The starting design is a nanobody set against a bacterial target, the Hypervirulence associated protein TUDOR domain-containing protein. Every structure and binding effect described here is inferred by computation, and none is measured.

Target sequence: MTRRFDVGDHVSWNSEAGRVSGTISRVHTRDFTFRGRTRRASEDEPQYEIKSDRTDHVAVHKDGSLTRASGDG

Starting nanobody: EVQLVESGGGVVQPGGSLRLSCAASGFTFNILRDSWVRQAPGKGPEWVSSIIPSGGRTMYADSVKGRFTISRDNSKNTLYLQMNSLRPEDTALYYCAKDNGSLGSSWRSSQGTLVTVSS

Co-folded model of the target and the binder:
């Protein structure tokens, strides 16, 4: 499956605090460590590191959890 | 057709400064964000900083916050990155990108400008 997003893209996703947005800071296509835990990733199932727009929070999400954000871009 | 040309890279010692420029030519519409992205040798691309078209909102990766400043000059259609207190880990190929707000569409430089931080 072709990945839909690249580093620098503005995206949104659902969080416990509601709909949030951020900038993709890295794309993982191999297994990686995030906050002390090993996370699985591959070329077919990449995971995206995302820096939140509003906070210093960094999240990791799969392609299917993300939507391209429009907004105050 | 939009073309992006980076300049200002070079070799500097740790603690040094460089100012990168990204001159855009051609006609651009619906620009949502300008960004700097870097790629260190043997590593994947990493987002560095973004600025919205008005210039009023800037965003930085944690690794560069407080040391790098993104800006733009709309009259010259040019994006800048002021890099201070440079570290060896900042060594990378730096390139700019413009997000046009379409699904997956953006203009990205193919060339970049190389920054090497070495004693």
């Amino acid at each position: 499956m072709t990945r839909r997003f690249d580093v620098g893209d503005h995206v949104s996703w659902n969080s416990e605090a509601g709909r949030v947005s951020g900038t993709i800071s890295r794309v993982h296509t191999r297994d990686f460590t995030f906050r002390g835990r090993t996370r699985r990733a591959s070329e077919d199932e990449p995971q995206y590191e995302i820096k939140s727009d509003r906070t210093d929070h960094v999240a990791v999400h799969k392609d299917g959890s993300l939507t391209r954000a429009s907004g105050d871009g | 057709e939009v073309q992006l040309v980076e300049s200002g890279g070079g070799v500097v010692q740790p603690g040094g400064s460089l100012r990168l420029s990204c001159a855009a030519s051609g006609f651009t519409f619906n620009i949502l964000r300008d960004s700097w992205v870097r790629q260190a040798p043997g590593k994947g691309p990493e987002w560095v900083s973004s600025i919205i078209p008005s210039g009023g909102r800037t965003m930085y990766a944690d690794s560069v916050k407080g040391r790098f400043t993104i800006s733009r000059d709309n009259s010259k259609n040019t994006l800048y990155l002021q890099m201070n207190s440079l570290r060896p880990e900042d060594t990378a190929l730096y390139y700019c990108a413009k997000d046009n707000g379409s699904l997956g569409s953006s203009w990205r430089s193919s060339q970049g400008t190389l920054v090497t931080v070495s004693s």

Numbering runs sequentially along each chain, without an antibody scheme. The nanobody leans on the target with its framework. Its Val37 and Pro45 rest against target Val7, while its Trp47 lies across target Gly8, Thr23, Ser25 and Lys51 and pairs backbone to backbone with Ser25. Binder Glu46, Asp62 and Lys65 form salt bridges with target Arg26, Lys51 and Asp56, respectively. The binding loops, CDR1 to CDR3, add contacts through Arg33, Ile52, Arg57 and Arg108. Each new design is built on and compared with the best so far, called the working design.

Do tyrosine in place of Arg33, leucine in place of Ile52 and lysine in place of Gly104 make a better or a worse binder?

Result: A far worse one, by prediction. In the working design, Arg33 lies against target His10 and hydrogen-bonds to target Thr23, Ile52 meets target Asp72, and Gly104 grazes target Arg68. The variant cannot be placed reliably, so its contacts are unknown.

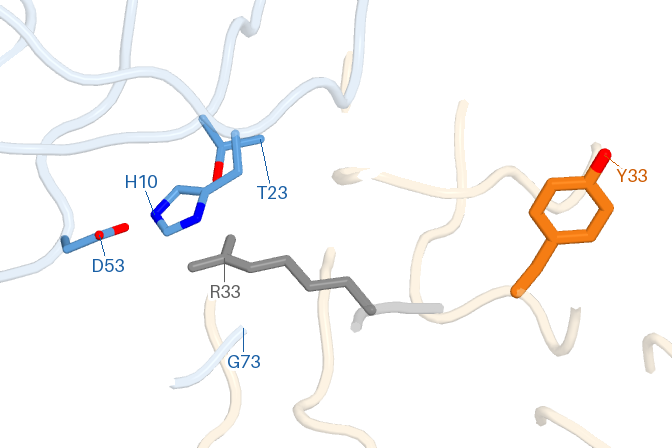
Tyrosine in place of Arg33, overlaid on the earlier pose near target His10 and Thr23, with the old side chain gray, the new one orange and target residues blue. Each close-up shows one of several predicted models, with close polar atoms joined by dashes; the text counts only contacts that most of the models share.

How does a design with phenylalanine in place of Arg33, glycine in place of Ser50 and tyrosine in place of Arg57 compare?

Result: It is predicted to bind much more weakly, with no dependable pose. Ser50 only brushes target Thr23, but Arg33 hydrogen-bonds to that residue and Arg57 to the backbone of target Asp53. Removing two positive side chains near an acidic stretch of the target may be costly.

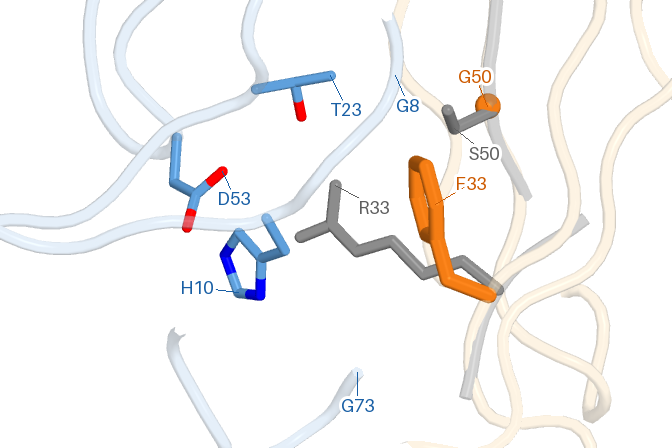
Phenylalanine in place of Arg33 and glycine in place of Ser50, overlaid on the earlier pose near target His10 and Thr23.

Does histidine in place of Arg57 make this a weaker binder?

Result: Yes, a weaker binder is predicted. The arginine's hydrogen bond to the backbone of target Asp53 disappears, and histidine finds no lasting partner, plausibly because it is too short. The salt bridge from binder Lys65 to target Asp56 also goes.

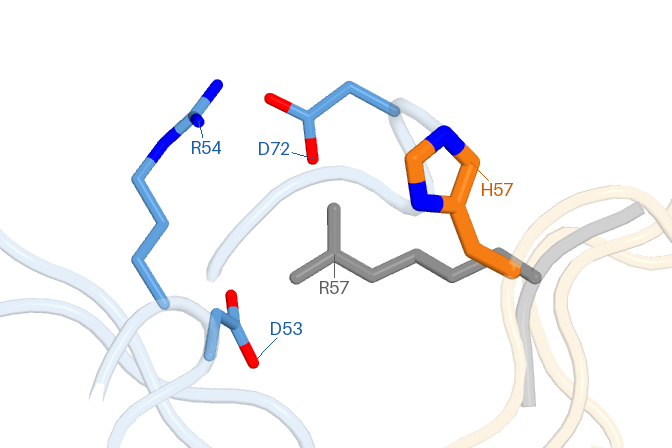
Histidine in place of Arg57, with target Asp53, Arg54 and Asp72.

With tyrosine in place of both Leu32 and Arg33, and serine in place of Leu103, does binding drop?

Result: Yes, predicted binding drops sharply, and no clear pose emerges. Leu32 and Leu103 only skim target Gly71 and Arg68, respectively. Arg33 has more to lose, at target His10 and Thr23, although this design does not isolate it.

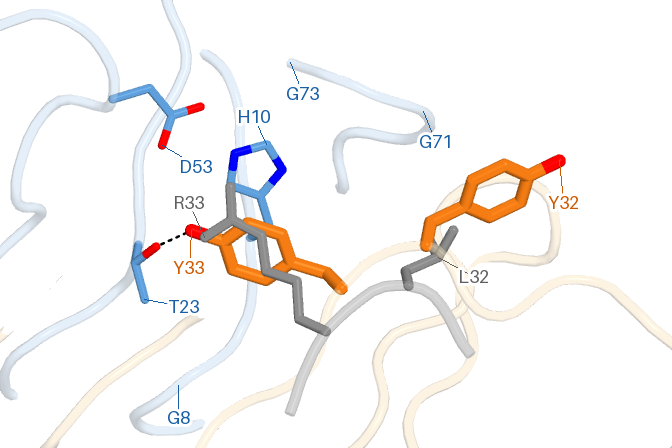
Tyrosines in place of Leu32 and Arg33, with target His10, Thr23 and Gly71.

Which way does affinity move with tyrosine in place of Arg33 alone?

Result: Steeply downward in the prediction. This one CDR1 substitution is enough to leave the nanobody without a trustworthy placement. A rigid, neutral ring apparently cannot stand in for a flexible, charged chain that both lies along target His10 and hydrogen-bonds to target Thr23.

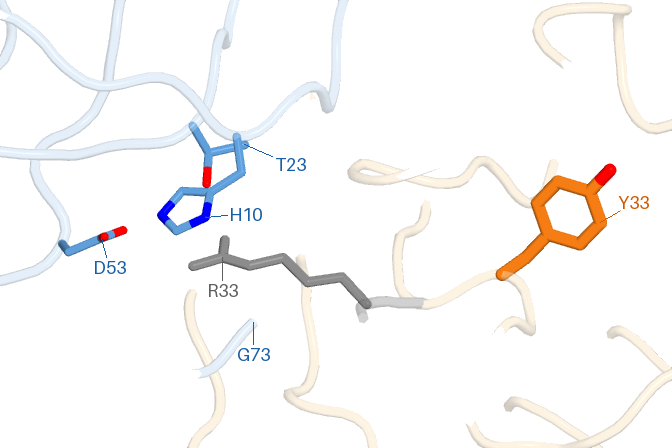
Tyrosine in place of Arg33, overlaid on the earlier pose beside target His10, Thr23 and Asp53.

Should I expect a boost from alanine in place of Arg33, glycine in place of Ser50 and glutamate in place of Leu103?

Result: No, expect a large decline. The pose is unresolved, but alanine lacks arginine's reach toward target His10 and Thr23. Ser50 and Leu103 have only glancing contacts to give up, though their replacements may add to the harm.

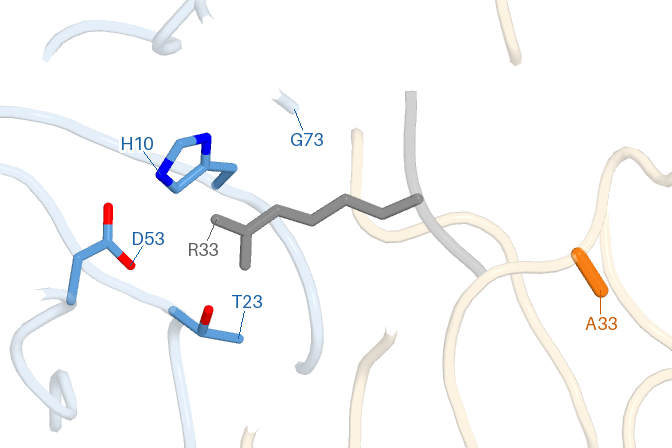
Alanine in place of Arg33, overlaid on the earlier pose near target His10 and Thr23.

Is the binder better or worse with tyrosine in place of both Ile52 and Gly104, and tryptophan in place of Arg108?

Result: Far worse, as modelled, with no settled position on the target. Beforehand, Ile52 touches target Asp72, Gly104 sits at the edge of target Arg68, and Arg108 hydrogen-bonds to the backbone of target Val7. Three large rings may be hard to accommodate together, but none can be singled out.

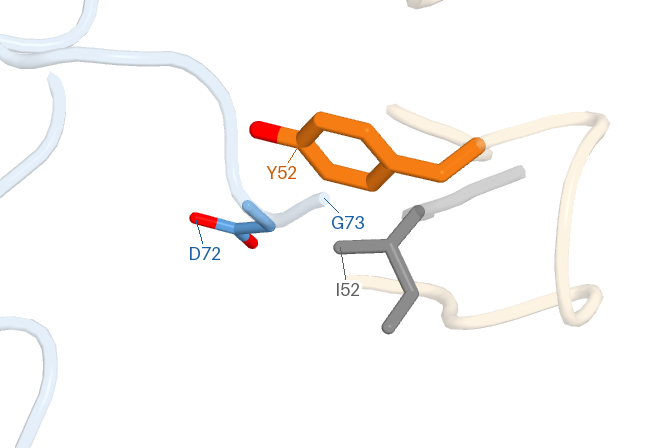
Tyrosine in place of Ile52, with target Asp72 and Gly73.

How does the nanobody bind with threonine in place of Ser50, glutamine in place of Met59 and tryptophan in place of Leu103?

Result: It is predicted to bind about as well as the working design, which is retained. Thr50 brushes target Thr23 as serine does, and Gln59 gains a hydrogen bond to the backbone of target Asp53. Meanwhile, position 103 loses its faint touch on target Arg68 and binder Trp47 comes away from target Gly8, so gains and losses may cancel.

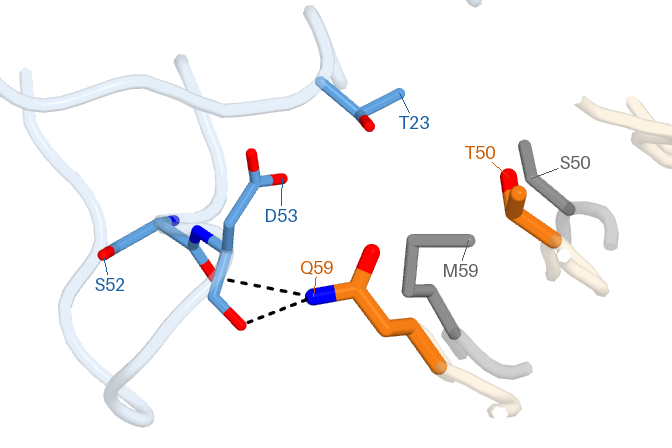
Glutamine in place of Met59 and threonine in place of Ser50, with target Thr23, Ser52 and Asp53.

Does phenylalanine in place of Ile52 make this a weaker binder?

Result: No, it is predicted to be stronger, and this becomes the working design. Where isoleucine meets only target Asp72, the ring reaches target His10, Gly71, Asp72 and Gly73. A broad, flat face probably suits the histidine and the exposed backbone of this glycine-rich tail. Elsewhere, binder Met59 settles against target Asp53, and binder Arg33 and Ser102 gain hydrogen bonds to the backbones of target Gly8 and Ala69, respectively.

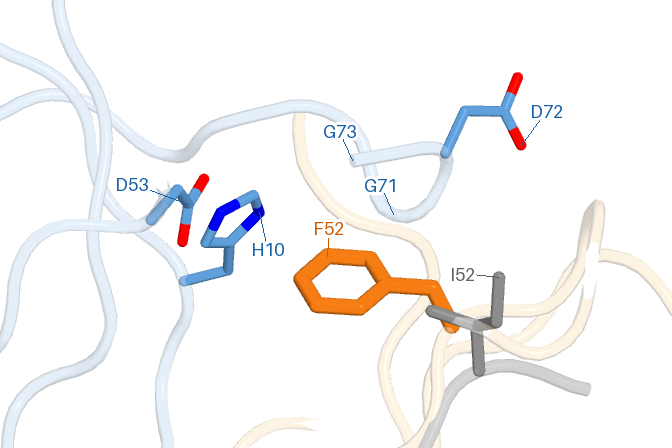
Phenylalanine in place of Ile52, with target His10, Gly71, Asp72 and Gly73.

With serine in place of Asn30, threonine in place of Ser102 and glutamine in place of Ser106, does binding drop?

Result: No, predicted binding climbs, and all three substitutions are carried forward. Ser106 has no stable partner, whereas the longer Gln106 lies against target Gly8 and hydrogen-bonds to its backbone. Thr102 gives up the backbone bond to target Ala69, and position 30 stays out of contact. Glutamine is the likeliest contributor, though it is not tested alone.

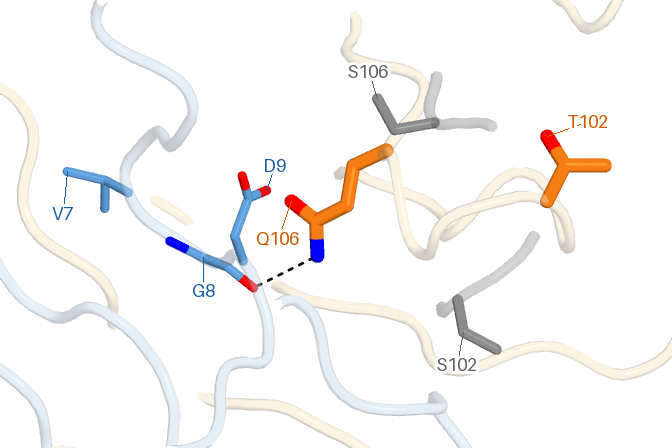
Threonine in place of Ser102 and glutamine in place of Ser106 near target Val7, Gly8 and Asp9, with the old binder overlaid on the new pose.

Which way does affinity move with leucine in place of Phe52, glycine in place of Ser54 and alanine in place of Gly104?

Result: A long way down, as computed. Leucine keeps none of the ring's contacts, Gly54 loses a light touch on target Asp72, and binder Arg33 and Pro53 part from the target's tail. Ala104 grazes target Asp9 and Arg68, and binder Trp107 gains a hydrogen bond to the backbone of target Val7, seemingly too little to compensate.

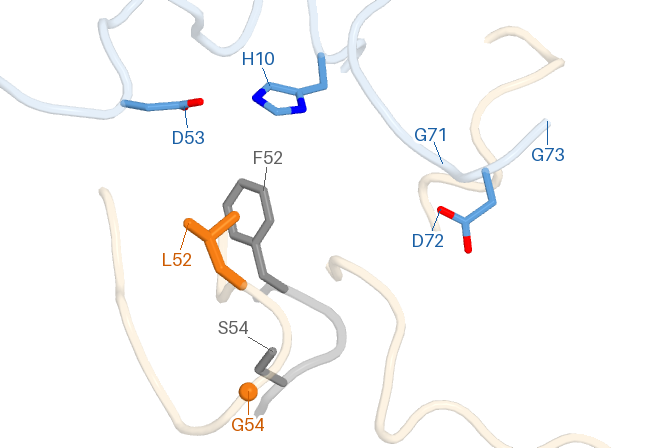
Leucine in place of Phe52 and glycine in place of Ser54, with target His10, Gly71 and Asp72.

Should I expect alanine in place of Pro53 and threonine in place of both Gly104 and Arg108 to boost binding?

Result: No, expect a steep decline. Ala53 loses proline's contacts with target Gly71 and Asp72, and binder Arg33 and Phe52 also leave that glycine. Thr104 still skims target Arg68, but the short Thr108 misses the hydrogen bond to target Val7. Two separate parts of the interface thus appear to loosen.

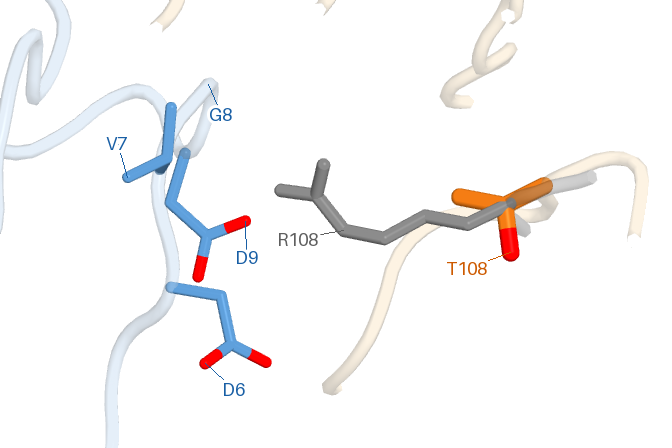
Threonine in place of Arg108, with target Asp6, Val7, Gly8 and Asp9.

Do leucine in place of Phe52, histidine in place of Ser54 and tyrosine in place of Arg57 give a better or a worse binder?

Result: A much worse binder is predicted, with no credible pose. Ser54 and Arg57 touch the target only lightly in the working design, while Phe52 covers target His10, Gly71 and Asp72. Losing that ring is a reasonable, unproven explanation.

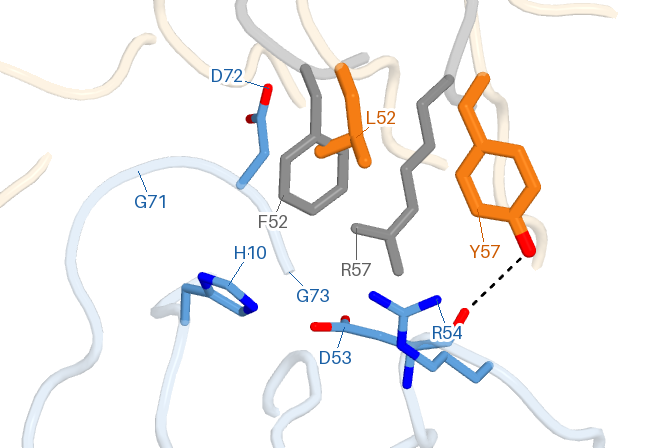
Leucine in place of Phe52 and tyrosine in place of Arg57, with target His10, Asp53 and Asp72.

How does binding compare with threonine in place of Phe52, phenylalanine in place of Arg57 and histidine in place of Arg108?

Result: It is modelled as far weaker. Of the ring's partners, Thr52 keeps only target Asp72. Phe57 just reaches target Asp53, and His108 brushes target Asp6 and Val7 without arginine's hydrogen bond. Binder Arg33 trades its bond to target Gly8 for a salt bridge with target Asp53, which does not rescue the design.

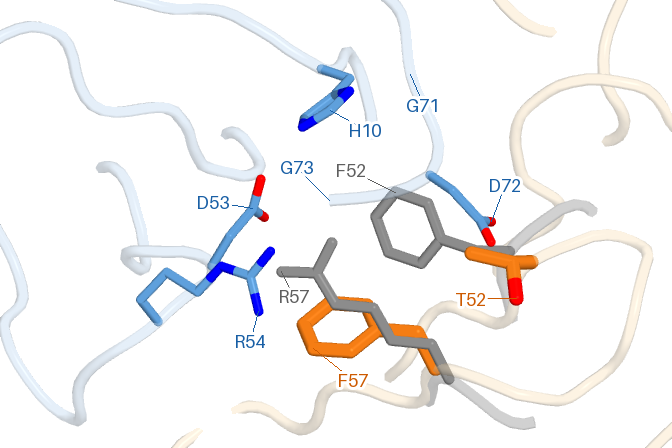
Threonine in place of Phe52 and phenylalanine in place of Arg57, with target His10, Asp53 and Asp72.

Is the binder weaker with tyrosine in place of both Arg57 and Leu103, and leucine in place of Arg108?

Result: Yes, much weaker by prediction, and its placement is uncertain. Leucine's side chain cannot supply Arg108's hydrogen bond to target Val7. Arg57 and Leu103 make only marginal contacts, but shedding two positive charges near target aspartates could also matter.

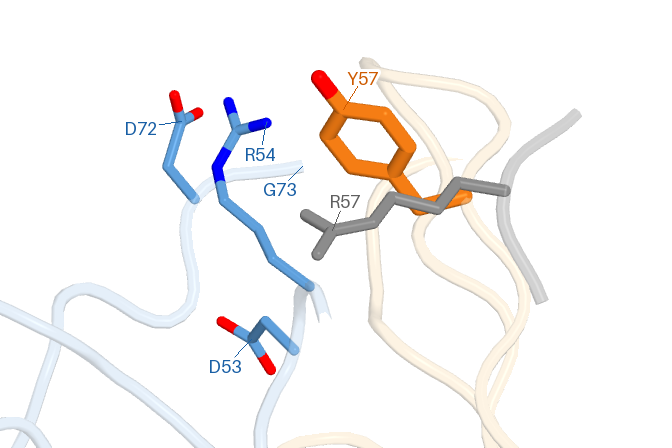
Tyrosine in place of Arg57, with target Asp53, Arg54, Asp72 and Gly73.

With glycine in place of Arg33, tyrosine in place of Phe52 and leucine in place of Arg108, does binding drop?

Result: Yes, computed binding drops heavily, leaving no reliable pose. All three original residues engage the target: Arg33 and Phe52 share its His10 and Gly71, and Arg108 bonds to its Val7. With both arginines gone, little can be learned about tyrosine's extra hydroxyl.

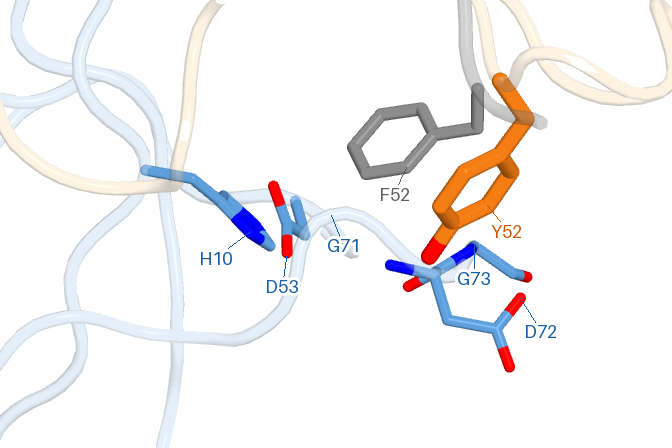
Tyrosine in place of Phe52, overlaid on the earlier pose near target His10, Gly71 and Asp72.

Where does affinity go with valine in place of Phe29, threonine in place of Asp34 and tyrosine in place of Met59?

Result: Upward in the prediction, and all three join the working design. Tyr59 rests against target Asp53 as methionine does, and positions 29 and 34 have no lasting target contact before or after, so local contacts do not explain the gain. The effect may be indirect, through CDR3: Thr102, Ser105 and Trp107 gain hydrogen bonds involving backbone atoms with target Arg68, Asp9 and Val7, respectively. Binder Arg108 loses its own bond to that valine, and binder Pro53 eases off target Gly71.

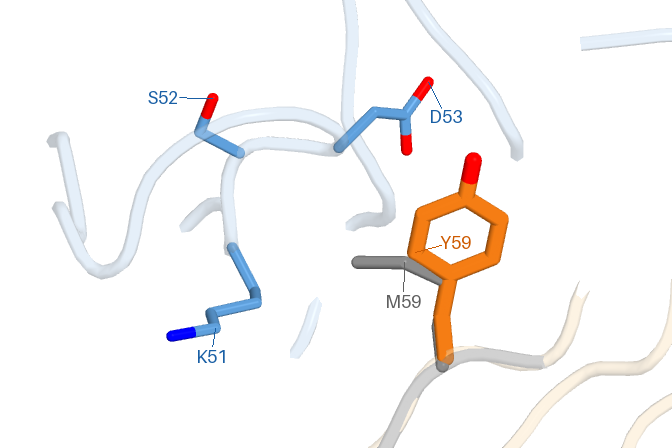
Tyrosine in place of Met59, with target Lys51, Ser52 and Asp53.

Should I expect a boost from alanine in place of Arg33, histidine in place of Pro53 and leucine in place of Asp99?

Result: No, expect a large decline. Alanine loses arginine's hydrogen bond to target Gly8 and its contacts with target His10 and Gly71, and binder Trp107 loses its bond to target Val7. His53 now presses against target Asp72 and Leu99 against target Asp9, but a nonpolar leucine is probably a poor partner for a carboxylate.

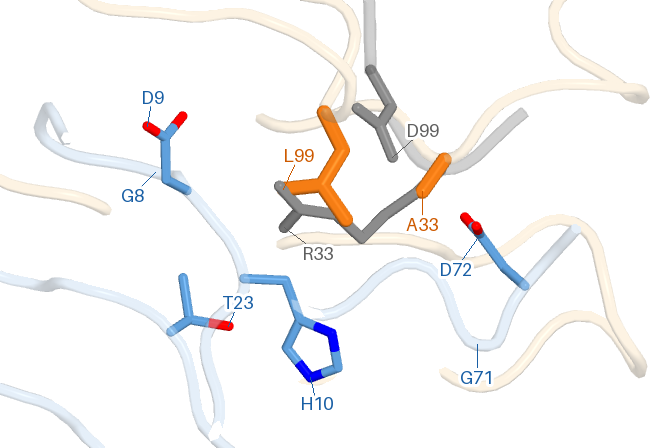
Alanine in place of Arg33 and leucine in place of Asp99, with target Gly8, Asp9, His10 and Gly71.

Do asparagine in place of Phe52, tryptophan in place of Gly104 and arginine in place of Trp107 make a better or a worse binder?

Result: A far worse one, as modelled. Asn52 merely grazes target Gly71, where phenylalanine spans target His10 and the tail. Arg107 loses tryptophan's hydrogen bonds to target Asp6 and Val7, and binder Lys65 loses its salt bridge. Trp104 does meet target Asp6, and binder Asp99 pairs with target Arg68, but binder Asp62 and Asp99 also come close to target aspartates that may repel them.

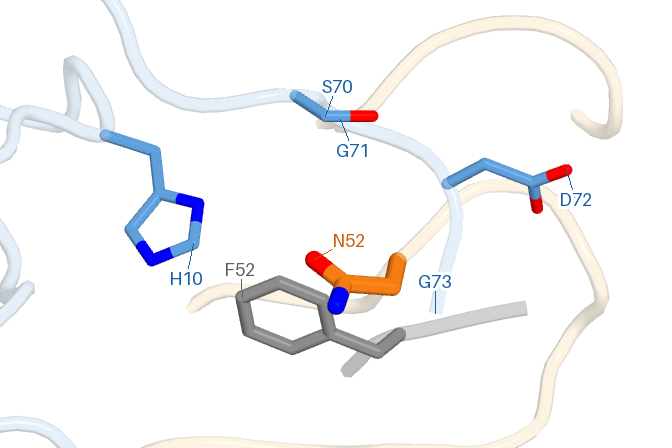
Asparagine in place of Phe52, with target His10, Gly71, Asp72 and Gly73.

The best design overall carries valine in place of Phe29, serine in place of Asn30, threonine in place of Asp34, phenylalanine in place of Ile52, tyrosine in place of Met59, threonine in place of Ser102 and glutamine in place of Ser106. It is predicted to bind far better than the start, and its interface is modelled with confidence.

Final nanobody: EVQLVESGGGVVQPGGSLRLSCAASGFTVSILRTSWVRQAPGKGPEWVSSIFPSGGRTYYADSVKGRFTISRDNSKNTLYLQMNSLRPEDTALYYCAKDNGTLGSQWRSSQGTLVTVSS

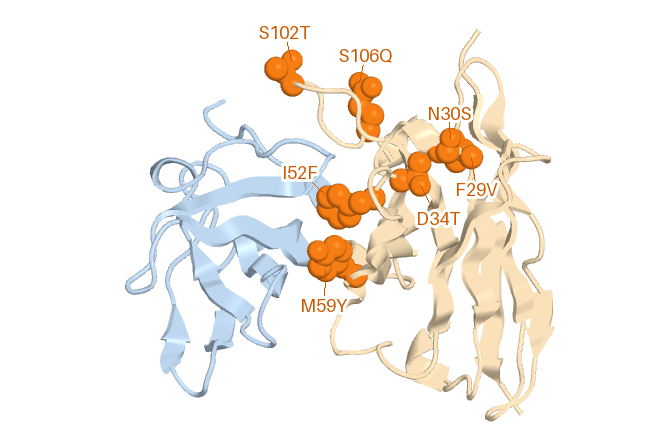
The whole final complex, with the target pale blue, the binder pale orange and the side chains that differ from the start as orange spheres.

What does this target want from a binder?

The predictions favor arginine at binder position 33 and phenylalanine at 52, together covering target His10 and the glycine-rich tail. Each has support from a single substitution, as does arginine over histidine at 57. The favored design also keeps its framework contacts: Val37 and Pro45 on target Val7, Trp47 across the target's strands, and Asp62 and Lys65 paired with target Lys51 and Asp56.

In CDR3, the predictions favor hydrogen-bonding partners for the target stretch from Asp6 to Asp9. In the final design, Ser105 and Trp107 supply them, while Arg108 forms a salt bridge with target Asp6 despite lying near target Arg3. This evidence comes from combined substitutions, as does the case for Tyr59, so it is less certain.

The predictions argue against aromatic or very small residues at 33, non-aromatic residues at 52, and giving up Arg57, Trp107 or Arg108. New contacts elsewhere never make up for those changes in these designs.